Designing a nanobody against a Cellulomonas anti-anti-sigma factor

The target is an anti-anti-sigma factor from Cellulomonas, or possibly one domain of it.

Target sequence: MPPATPSDHRGPAGEVTTRTGTSDGIVVVLTGEVDAGLQPQMDAALDAVVRSGGAGGLVVDAEELTYIDSVGVSFLLRLREHTGGGRLTVLGTPPRVRTLLDLIGVTSRFDLHDRI

Its site combines loop residues E33 and T66 to D69 with helical surfaces spanning S70 to L77 and R96 to R109. The binder is a nanobody with three recognition loops, CDR1 to CDR3.

Starting binder: QVQLVESGGGSVQAGGSLRLSCAASGNTDGIFAMGWFRQGPGKEREGVASIFLRSGATYYTDSVKGRFTISQDNAKNTIYLQMNSLKPEDTAMYFCAGARRTPDDDGRNRIEAYWGRGTQVTVSS

Structure prediction before any mutation:
């Protein structure tokens, strides 16, 4: 039975985008598999956060996130640098992602909210 | 289906060193991160050190930075924790943990976590 690569079957495996939040802050939206293949999108999102200067807040929406690797975790930690030393709020955190963040010992840097 | 076995625990005087090992066996394809947790008497379990196996990126809790080093031997599916300058507050049961990437029914990757049974480290003053 021939295996297929995930990207060949489904197009891009994931997505990193931004939108305006309720307080005119930035919401970074993570969808699907976030890894090195999304580096340009992660760079663009970080640029938007840097240009905003943190005004209005910064939140990550992880409701549709399924997988994240070390590149994605590094991206989250870079985003956190723009919260003024506070915890980065992550909404809709899937249990599997929380488990990974616990395993790597970085959970104290995030305010993780599960999906309701 | 993945087994994690810790070894290298024991008793040592403050200032001493120990080296923990954690060997992964079974269906180890897809393991992408491993690390160490510890739980001291009457305390909650906390992360100590971790490593992403492909990139080599490492993370440490603040209380062990400069004293503990995590490393890997990919040929043996094994990680190590070199613990130097040990203190009585490092006394704990140390657990190995691992994250494995597997495709789900629709072909997307998901994360599964595995835990070892732990090895005791006791540091006397």
């Amino acid at each position: 039975m021939p295996p297929a690569t995930p990207s060949d079957h489904r197009g891009p495996a994931g997505e990193v985008t931004t939108r305006t939040g309720t307080s005119d802050g930035i919401v970074v939206v993570l969808t699907g598999e976030v890894d090195a293949g999304l580096q340009p999108q992660m760079d663009a999102a970080l640029d938007a956060v840097v240009r905003s200067g943190g005004a209005g807040g910064l939140v990550v929406d992880a409701e549709e996130l399924t997988y994240i690797d070390s590149v994605g975790v590094s991206f989250l930690l870079r985003l956190r640098e723009h919260t003024g030393g506070g915890r980065l709020t992550v909404l809709g955190t899937p249990p599997r992602v929380r488990t990974l963040l616990d395993l790597i010992g970085v959970t104290s840097r995030f305010d993780l909210h599960d999906r309701i | 289906q993945v087994q994690l076995v810790e070894s290298g625990g024991g008793s040592v005087q403050a200032g001493g060193s120990l080296r923990l090992s954690c060997a992964a066996s079974g269906n180890t394809d897809g393991i992408f991160a491993m690390g160490w947790f510890r739980q001291g008497p009457g305390k909650e379990r906390e992360g100590v050190a971790s490593i992403f196996l492909r990139s080599g990126a490492t993370y440490y809790t603040d209380s062990v930075k400069g004293r503990f080093t995590i490393s890997q031997d990919n040929a043996k599916n094994t990680i190590y924790l070199q613990m130097n300058s040990l203190k009585p507050e490092d006394t704990a049961m140390y657990f190995c943990a691992g994250a494995r990437r597997t495709p789900d029914d629709d072909g997307r990757n998901r994360i599964e976590a595995y835990w070892g049974r732990g090895t005791q480290v006791t540091v006397s003053s």

Numbering runs sequentially along each chain and follows no antibody scheme. All structures and binding effects here are computed, not measured. Each variant is built on the running best and compared with it. Substitutions always refer to the binder.

Q: A99 in CDR3 lightly brushes target L100 and L103. Is it true that A99L would leave predicted binding unaffected?

A: No, predicted binding drops sharply, and alanine stays. The variant finds no reliable docking position, so its contacts are unknown. Leucine may simply be too bulky here.

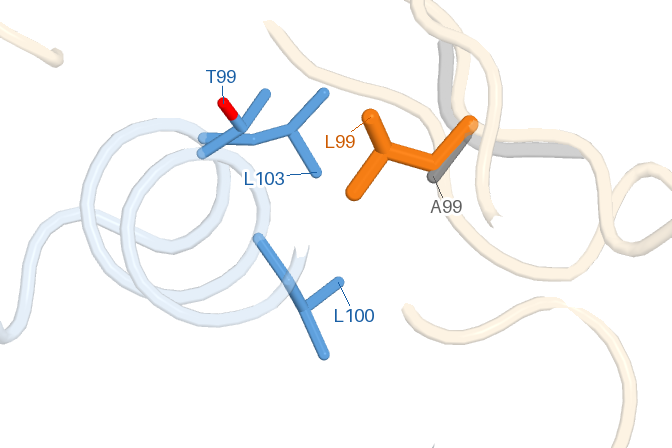
A99L overlaid on the earlier pose near target T99, L100 and L103, with the old side chain gray, the new one orange and target residues blue. Each close-up shows one of several predicted models, with close polar atoms joined by dashes; the text follows the consensus of the predictions, so the two can differ.

Q: F52 in CDR2 rests on target D69, S70 and I104. In CDR3, R110 lies near the like-charged target R96, and I111 meets target L100. Does combining F52I, R110S and I111M weaken or strengthen the modelled association?

A: It weakens it, and all three are discarded. No dependable binding arrangement emerges. Losing the aromatic ring at 52 could matter, but the effects cannot be separated.

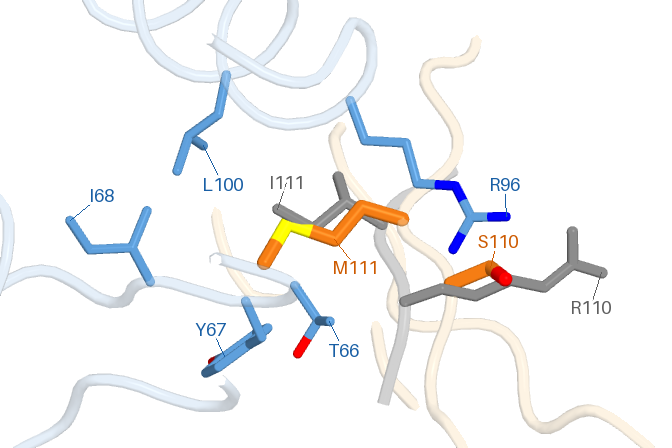
I111M and R110S overlaid on the earlier pose, near target Y67, R96 and L100.

Q: In CDR3, R101 and N109 lean on target Y67, N109 hydrogen-bonds to target E33, and P103 has no lasting contact. Could you tell me whether R101K, P103R and N109A together improve predicted affinity?

A: Yes, it improves, and this becomes the running best. K101 and R103 form salt bridges with target E33, and K101 still meets Y67. A109 nestles against E33 and Y67 while its backbone hydrogen-bonds to target T66. Both charge pairing and a closer loop fit may contribute.

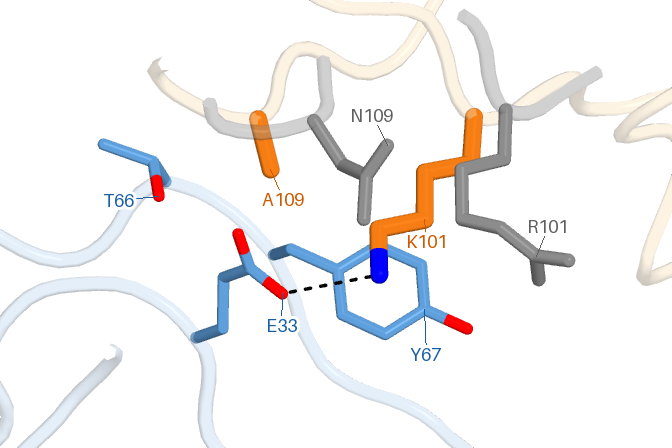
N109A and R101K beside target E33, T66 and Y67.

Q: F32 in CDR1 sits against target Y67 and L100. Does F32Y weaken the computed interaction?

A: No, the interaction tightens, and Y32 is carried forward. It keeps those contacts, reaches target D69 and hydrogen-bonds to the backbone of target I68. Binder I111 also gains contact with target V97. The added hydroxyl probably anchors a ring that already fits.

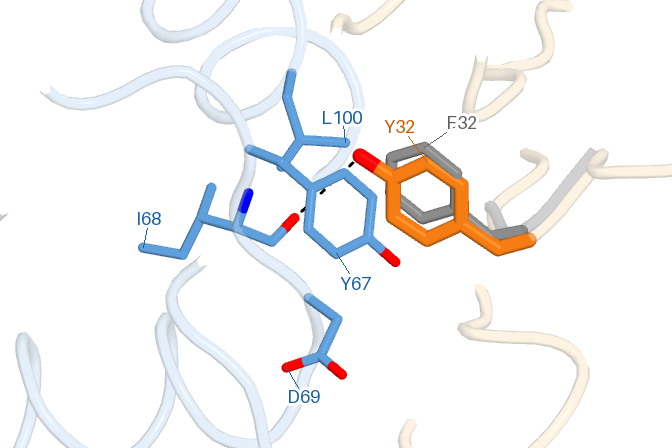
F32Y among target Y67, I68, D69 and L100.

Q: I31 in CDR1 makes no consistent contact with the target. Does I31V reduce how well the binder is expected to hold on?

A: No, the predicted hold is essentially unaffected, and I31 stays. Valine makes no consistent contact either, so the missing methyl group probably matters little.

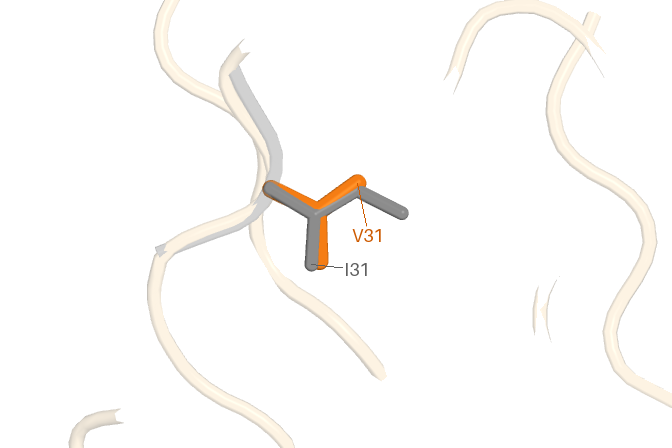
I31V, with no target residue close enough to draw.

Q: S55 in CDR2 hydrogen-bonds to target S70, and R110 now rests against target T66. Does the variant with S55D and R110V show enhanced predicted affinity over the running best?

A: Yes, enhanced, and both are kept. D55 retains the bond to S70, V110 just grazes target T66, Y67 and R96, and binder S50 loses contact with target L103. Aspartate may accept the hydrogen bond better, or removing a positive charge near R96 may help; neither is tested alone.

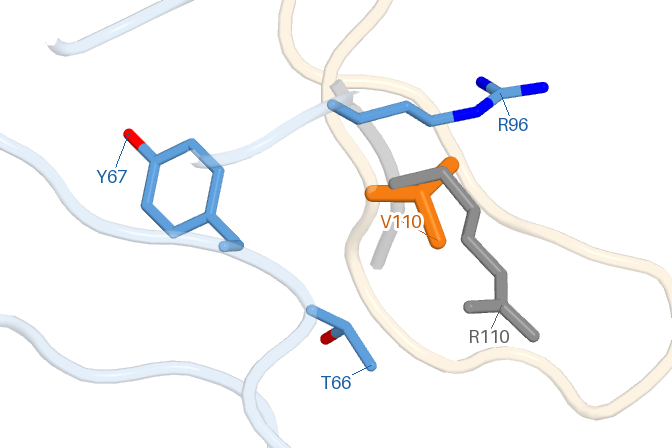
R110V beside target T66, Y67 and R96.

Q: V110 has only glancing contact with target T66, Y67 and R96. Is it true that V110P would leave modelled binding unaffected?

A: No, it falls steeply, and valine stays. Proline only skims R96. Binder Y32 loses its bond to target I68 and its contact with D69, while binder A109 leaves target E33. Proline's constrained backbone probably distorts CDR3 and disturbs its neighbours.

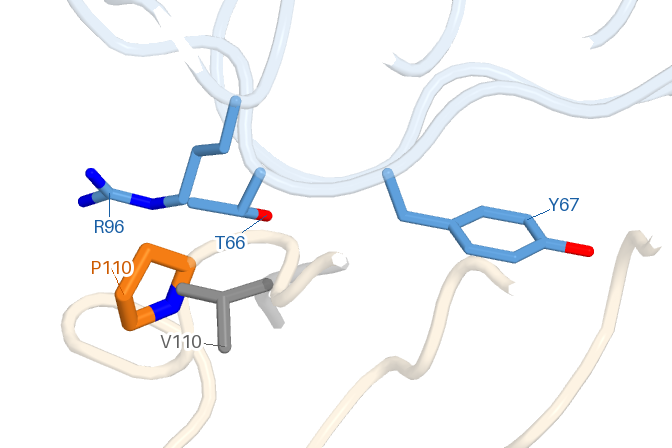
V110P beside target T66, Y67 and R96.

Q: M34 in CDR1 brushes target L103, and binder R103 pairs with target E33. Do M34F and R103K together weaken or strengthen the predicted association?

A: They do neither, and are not adopted. F34 is as peripheral as methionine, and K103 has no stable contact. The salt bridge from position 103 may therefore be dispensable.

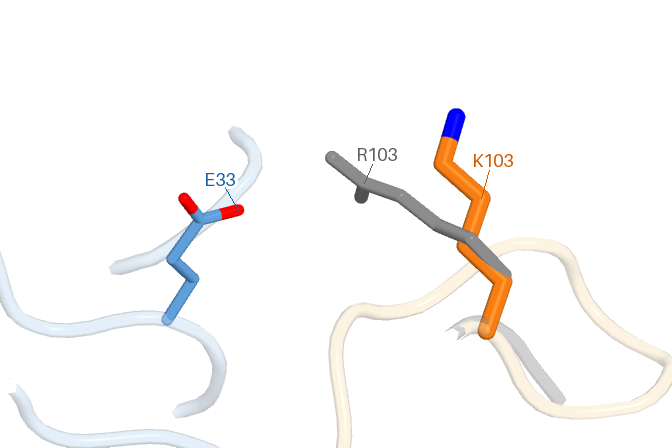
R103K near target E33.

Q: S50 in CDR2 touches target I104 and hydrogen-bonds to its backbone, while D55 bonds to target S70. Could you tell me whether S50L with D55S improves computed affinity?

A: No, it drops greatly, and both are rejected. L50 meets target L100 and L103 but lacks the backbone bond, and S55 hardly reaches S70. Binder F52 and Y59 lose target I104, and Y59 trades target V106 for V73. A new salt bridge between binder D62 and target R109 does not compensate. Leucine may wedge CDR2 away from I104, though D55S could share the blame.

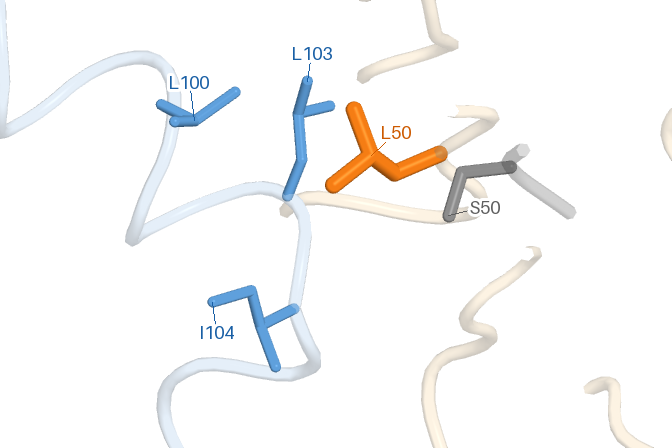
S50L beside target L100, L103 and I104.

Q: Y59 in CDR2 covers target L77, I104 and V106. I111 lies against target Y67, R96, V97 and L100, with a backbone hydrogen bond to R96. Does Y59H with I111L weaken the predicted interaction?

A: Yes, severely, so neither is kept. H59 no longer reaches L77, and L111 loses V97 and the backbone bond. A smaller, more polar ring and a differently branched chain probably fit these hydrophobic patches less well, although their shares are unknown.

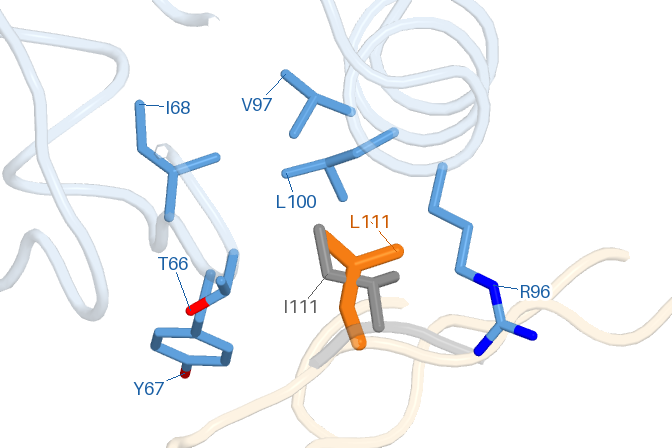
I111L among target Y67, R96, V97 and L100.

Q: Y32 contacts target Y67, D69 and L100 and bonds to the I68 backbone. Does Y32H reduce the binder's modelled hold?

A: Yes, the hold is greatly reduced, and tyrosine stays. Histidine retains only Y67. It seems too short for the hydrogen bond and less suited to L100 than either tyrosine or phenylalanine.

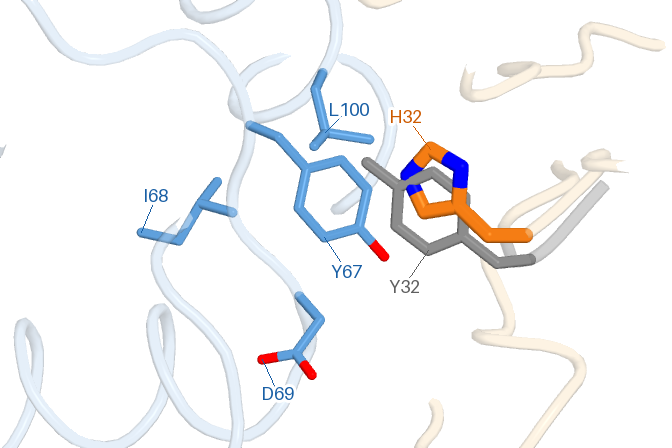
Y32H among target Y67, I68, D69 and L100.

Q: E112 in CDR3 scarcely reaches target R96. Does E112D show enhanced predicted affinity over the running best?

A: No, it is comparable, and E112 remains. Aspartate does form a salt bridge with R96, but such pairs may yield little when water competes for both charges.

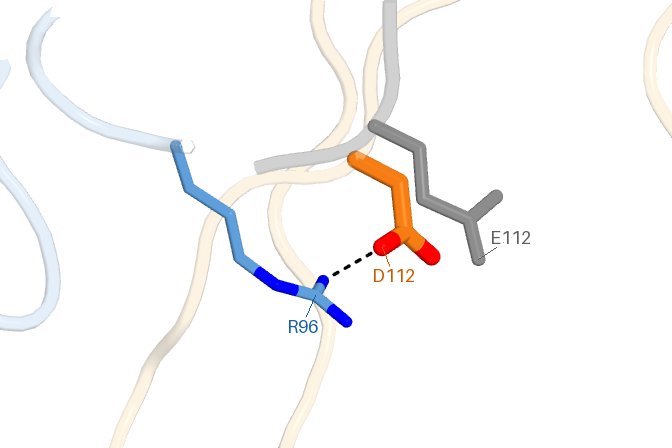
E112D beside target R96.

Q: I31 still has no regular partner on the target. Is it true that I31V, tried on the present running best, would leave computed binding unaffected?

A: Yes, essentially unaffected, and isoleucine is retained. Valine again forms no lasting contact, suggesting that this position lies outside the interface.

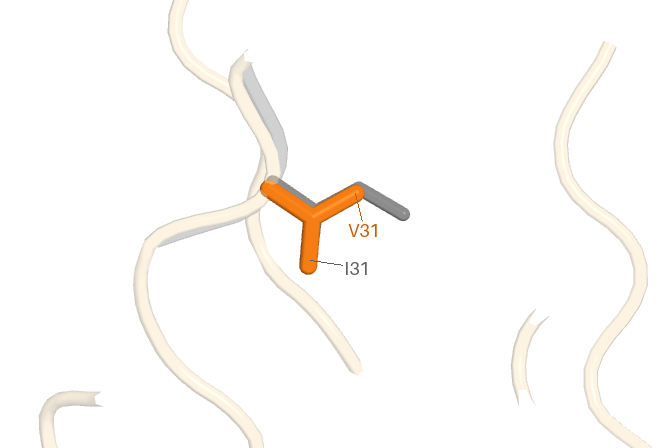
I31V, with no target residue within drawing range.

Q: A97 in CDR3 sits against target L103, and V110 grazes target T66, Y67 and R96. Does A97P with V110P weaken or strengthen the predicted association?

A: It weakens it greatly, and both are dropped. The binder shifts, with P97 still on L103 and P110 only brushing R96. Binder Y32 loses target I68 and D69, and binder R103 loses target E33. V110P alone is already very damaging, so little can be concluded about A97P.

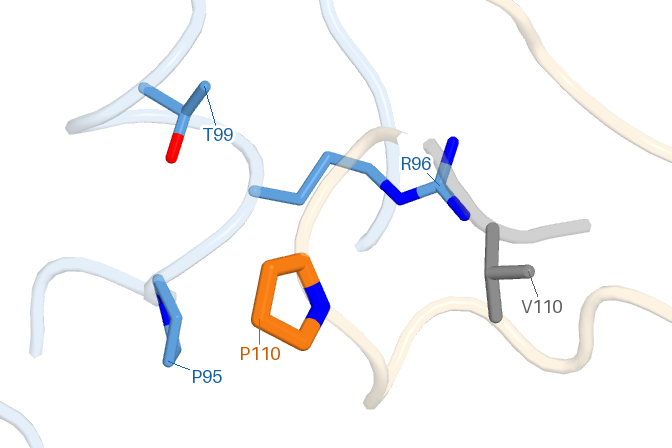
V110P near target P95, R96 and T99, with the old binder overlaid on the new pose.

Q: S50 bonds to the backbone of target I104, and F52 lies across target D69, S70 and I104. Could you tell me whether S50G with F52Y improves modelled affinity?

A: No, it drops, and neither is adopted. G50 bonds to I104 through its own backbone. Y52 adds target V73 and bonds to the I68 backbone, while binder Y32 loses that bond and its D69 contact. Binder Y59 also gains V73, and binder Y60 and D62 engage target R109. The tyrosines at 32 and 52 may compete for I68, though glycine could also loosen CDR2.

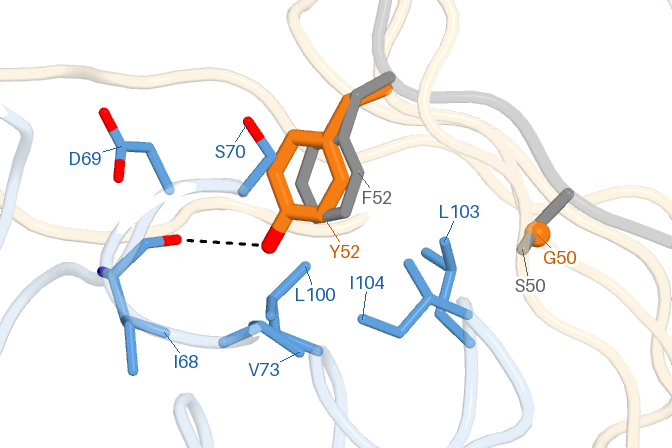
F52Y and S50G near target I68, D69, S70, V73 and I104.

Q: F52 meets target D69, S70 and I104, D55 bonds to S70, and binder R103 pairs with target E33. Do F52V, D55R and R103Y together weaken the predicted interaction?

A: Yes, they weaken it and are discarded. V52 keeps only I104, R55 merely skims S70, and Y103 finds no steady partner. Binder Y32 loses target I68 and D69. Binder S50 moves its hydrogen bond from target I104 to L103, which binder A33 now touches too. Lost support around S70 is a plausible cause, but no substitution is isolated.

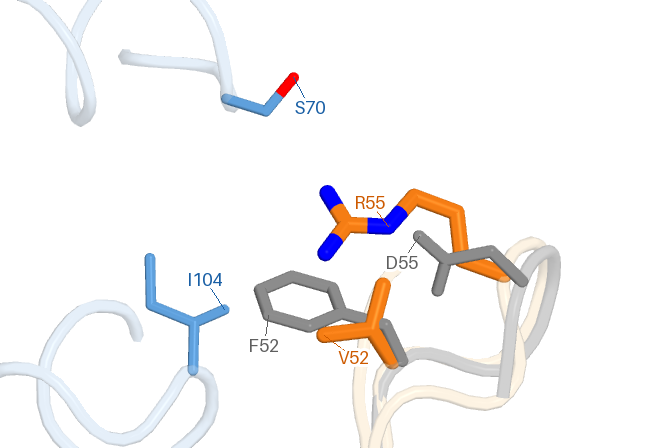
F52V and D55R near target S70 and I104, with the old binder overlaid on the new pose.

Q: R100 in CDR3 has no persistent target contact. Does R100K reduce the expected hold?

A: No, the predicted hold is about the same, and R100 stays. Lysine keeps the charge and likewise does not engage the target.

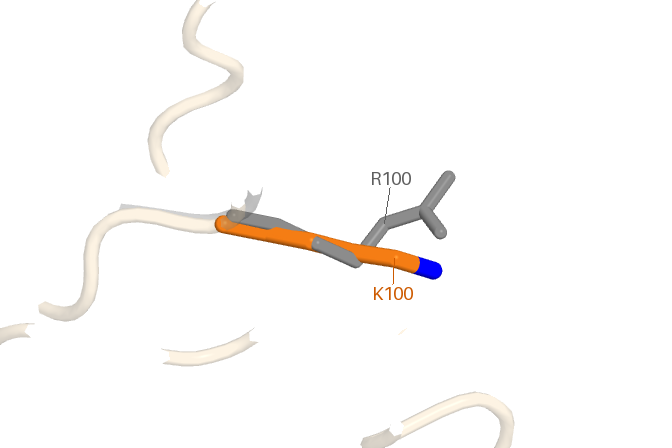
R100K, with no target residue near enough to show.

Q: Binder R103 forms a salt bridge with target E33. Does R103S show enhanced computed affinity over the running best?

A: No, it is comparable, and arginine remains. Serine gives up the bridge at no evident cost, perhaps because binder K101 already pairs with E33.

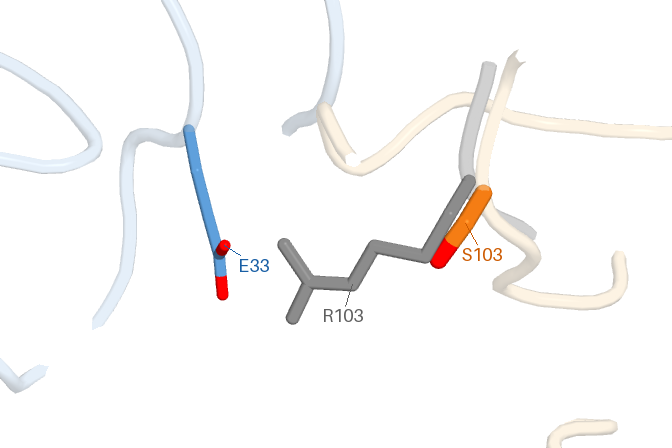
R103S near target E33.

The best design overall carries F32Y, S55D, R101K, P103R, N109A and R110V. It is predicted to bind far better than the start, with a confidently modelled interface.

Final binder: QVQLVESGGGSVQAGGSLRLSCAASGNTDGIYAMGWFRQGPGKEREGVASIFLRDGATYYTDSVKGRFTISQDNAKNTIYLQMNSLKPEDTAMYFCAGARKTRDDDGRAVIEAYWGRGTQVTVSS

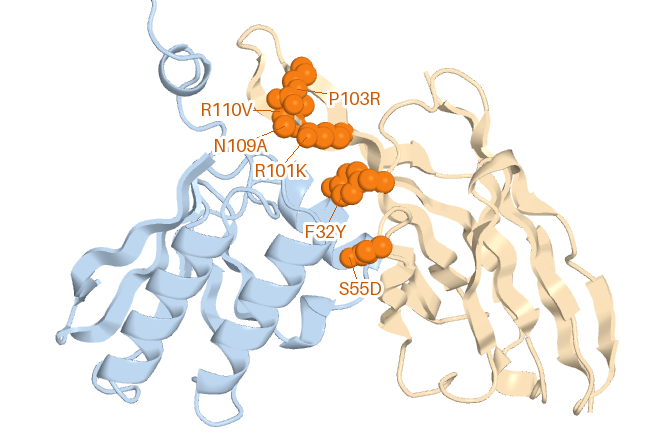
The whole final complex, with the target pale blue, the binder pale orange and side chains that differ from the start as orange spheres.

The predictions favor a binder that covers the target's hydrophobic surface and secures it with hydrogen bonds to the target backbone. The clearest preference is tyrosine at binder position 32, spanning target Y67 and L100 and bonding to I68. Evidence from combined substitutions supports I111 against target V97 and L100, Y59 across L77, I104 and V106, F52 over D69, S70 and I104, and a small, polar S50 at I104. Framework residue F37 rests on target D102 and L103 but is never varied.

Around this core, the favored design has D55 bonding to target S70, K101 pairing with target E33, a small A109 beside Y67 and an uncharged V110 near R96, all introduced in groups. Salt bridges from binder positions 103 and 112 make little predicted difference, as do conservative changes at 31 and 100. The predictions argue against leucine at 99, proline at 110 and histidine at 32 and, less certainly, against bulk at 50 or replacing F52.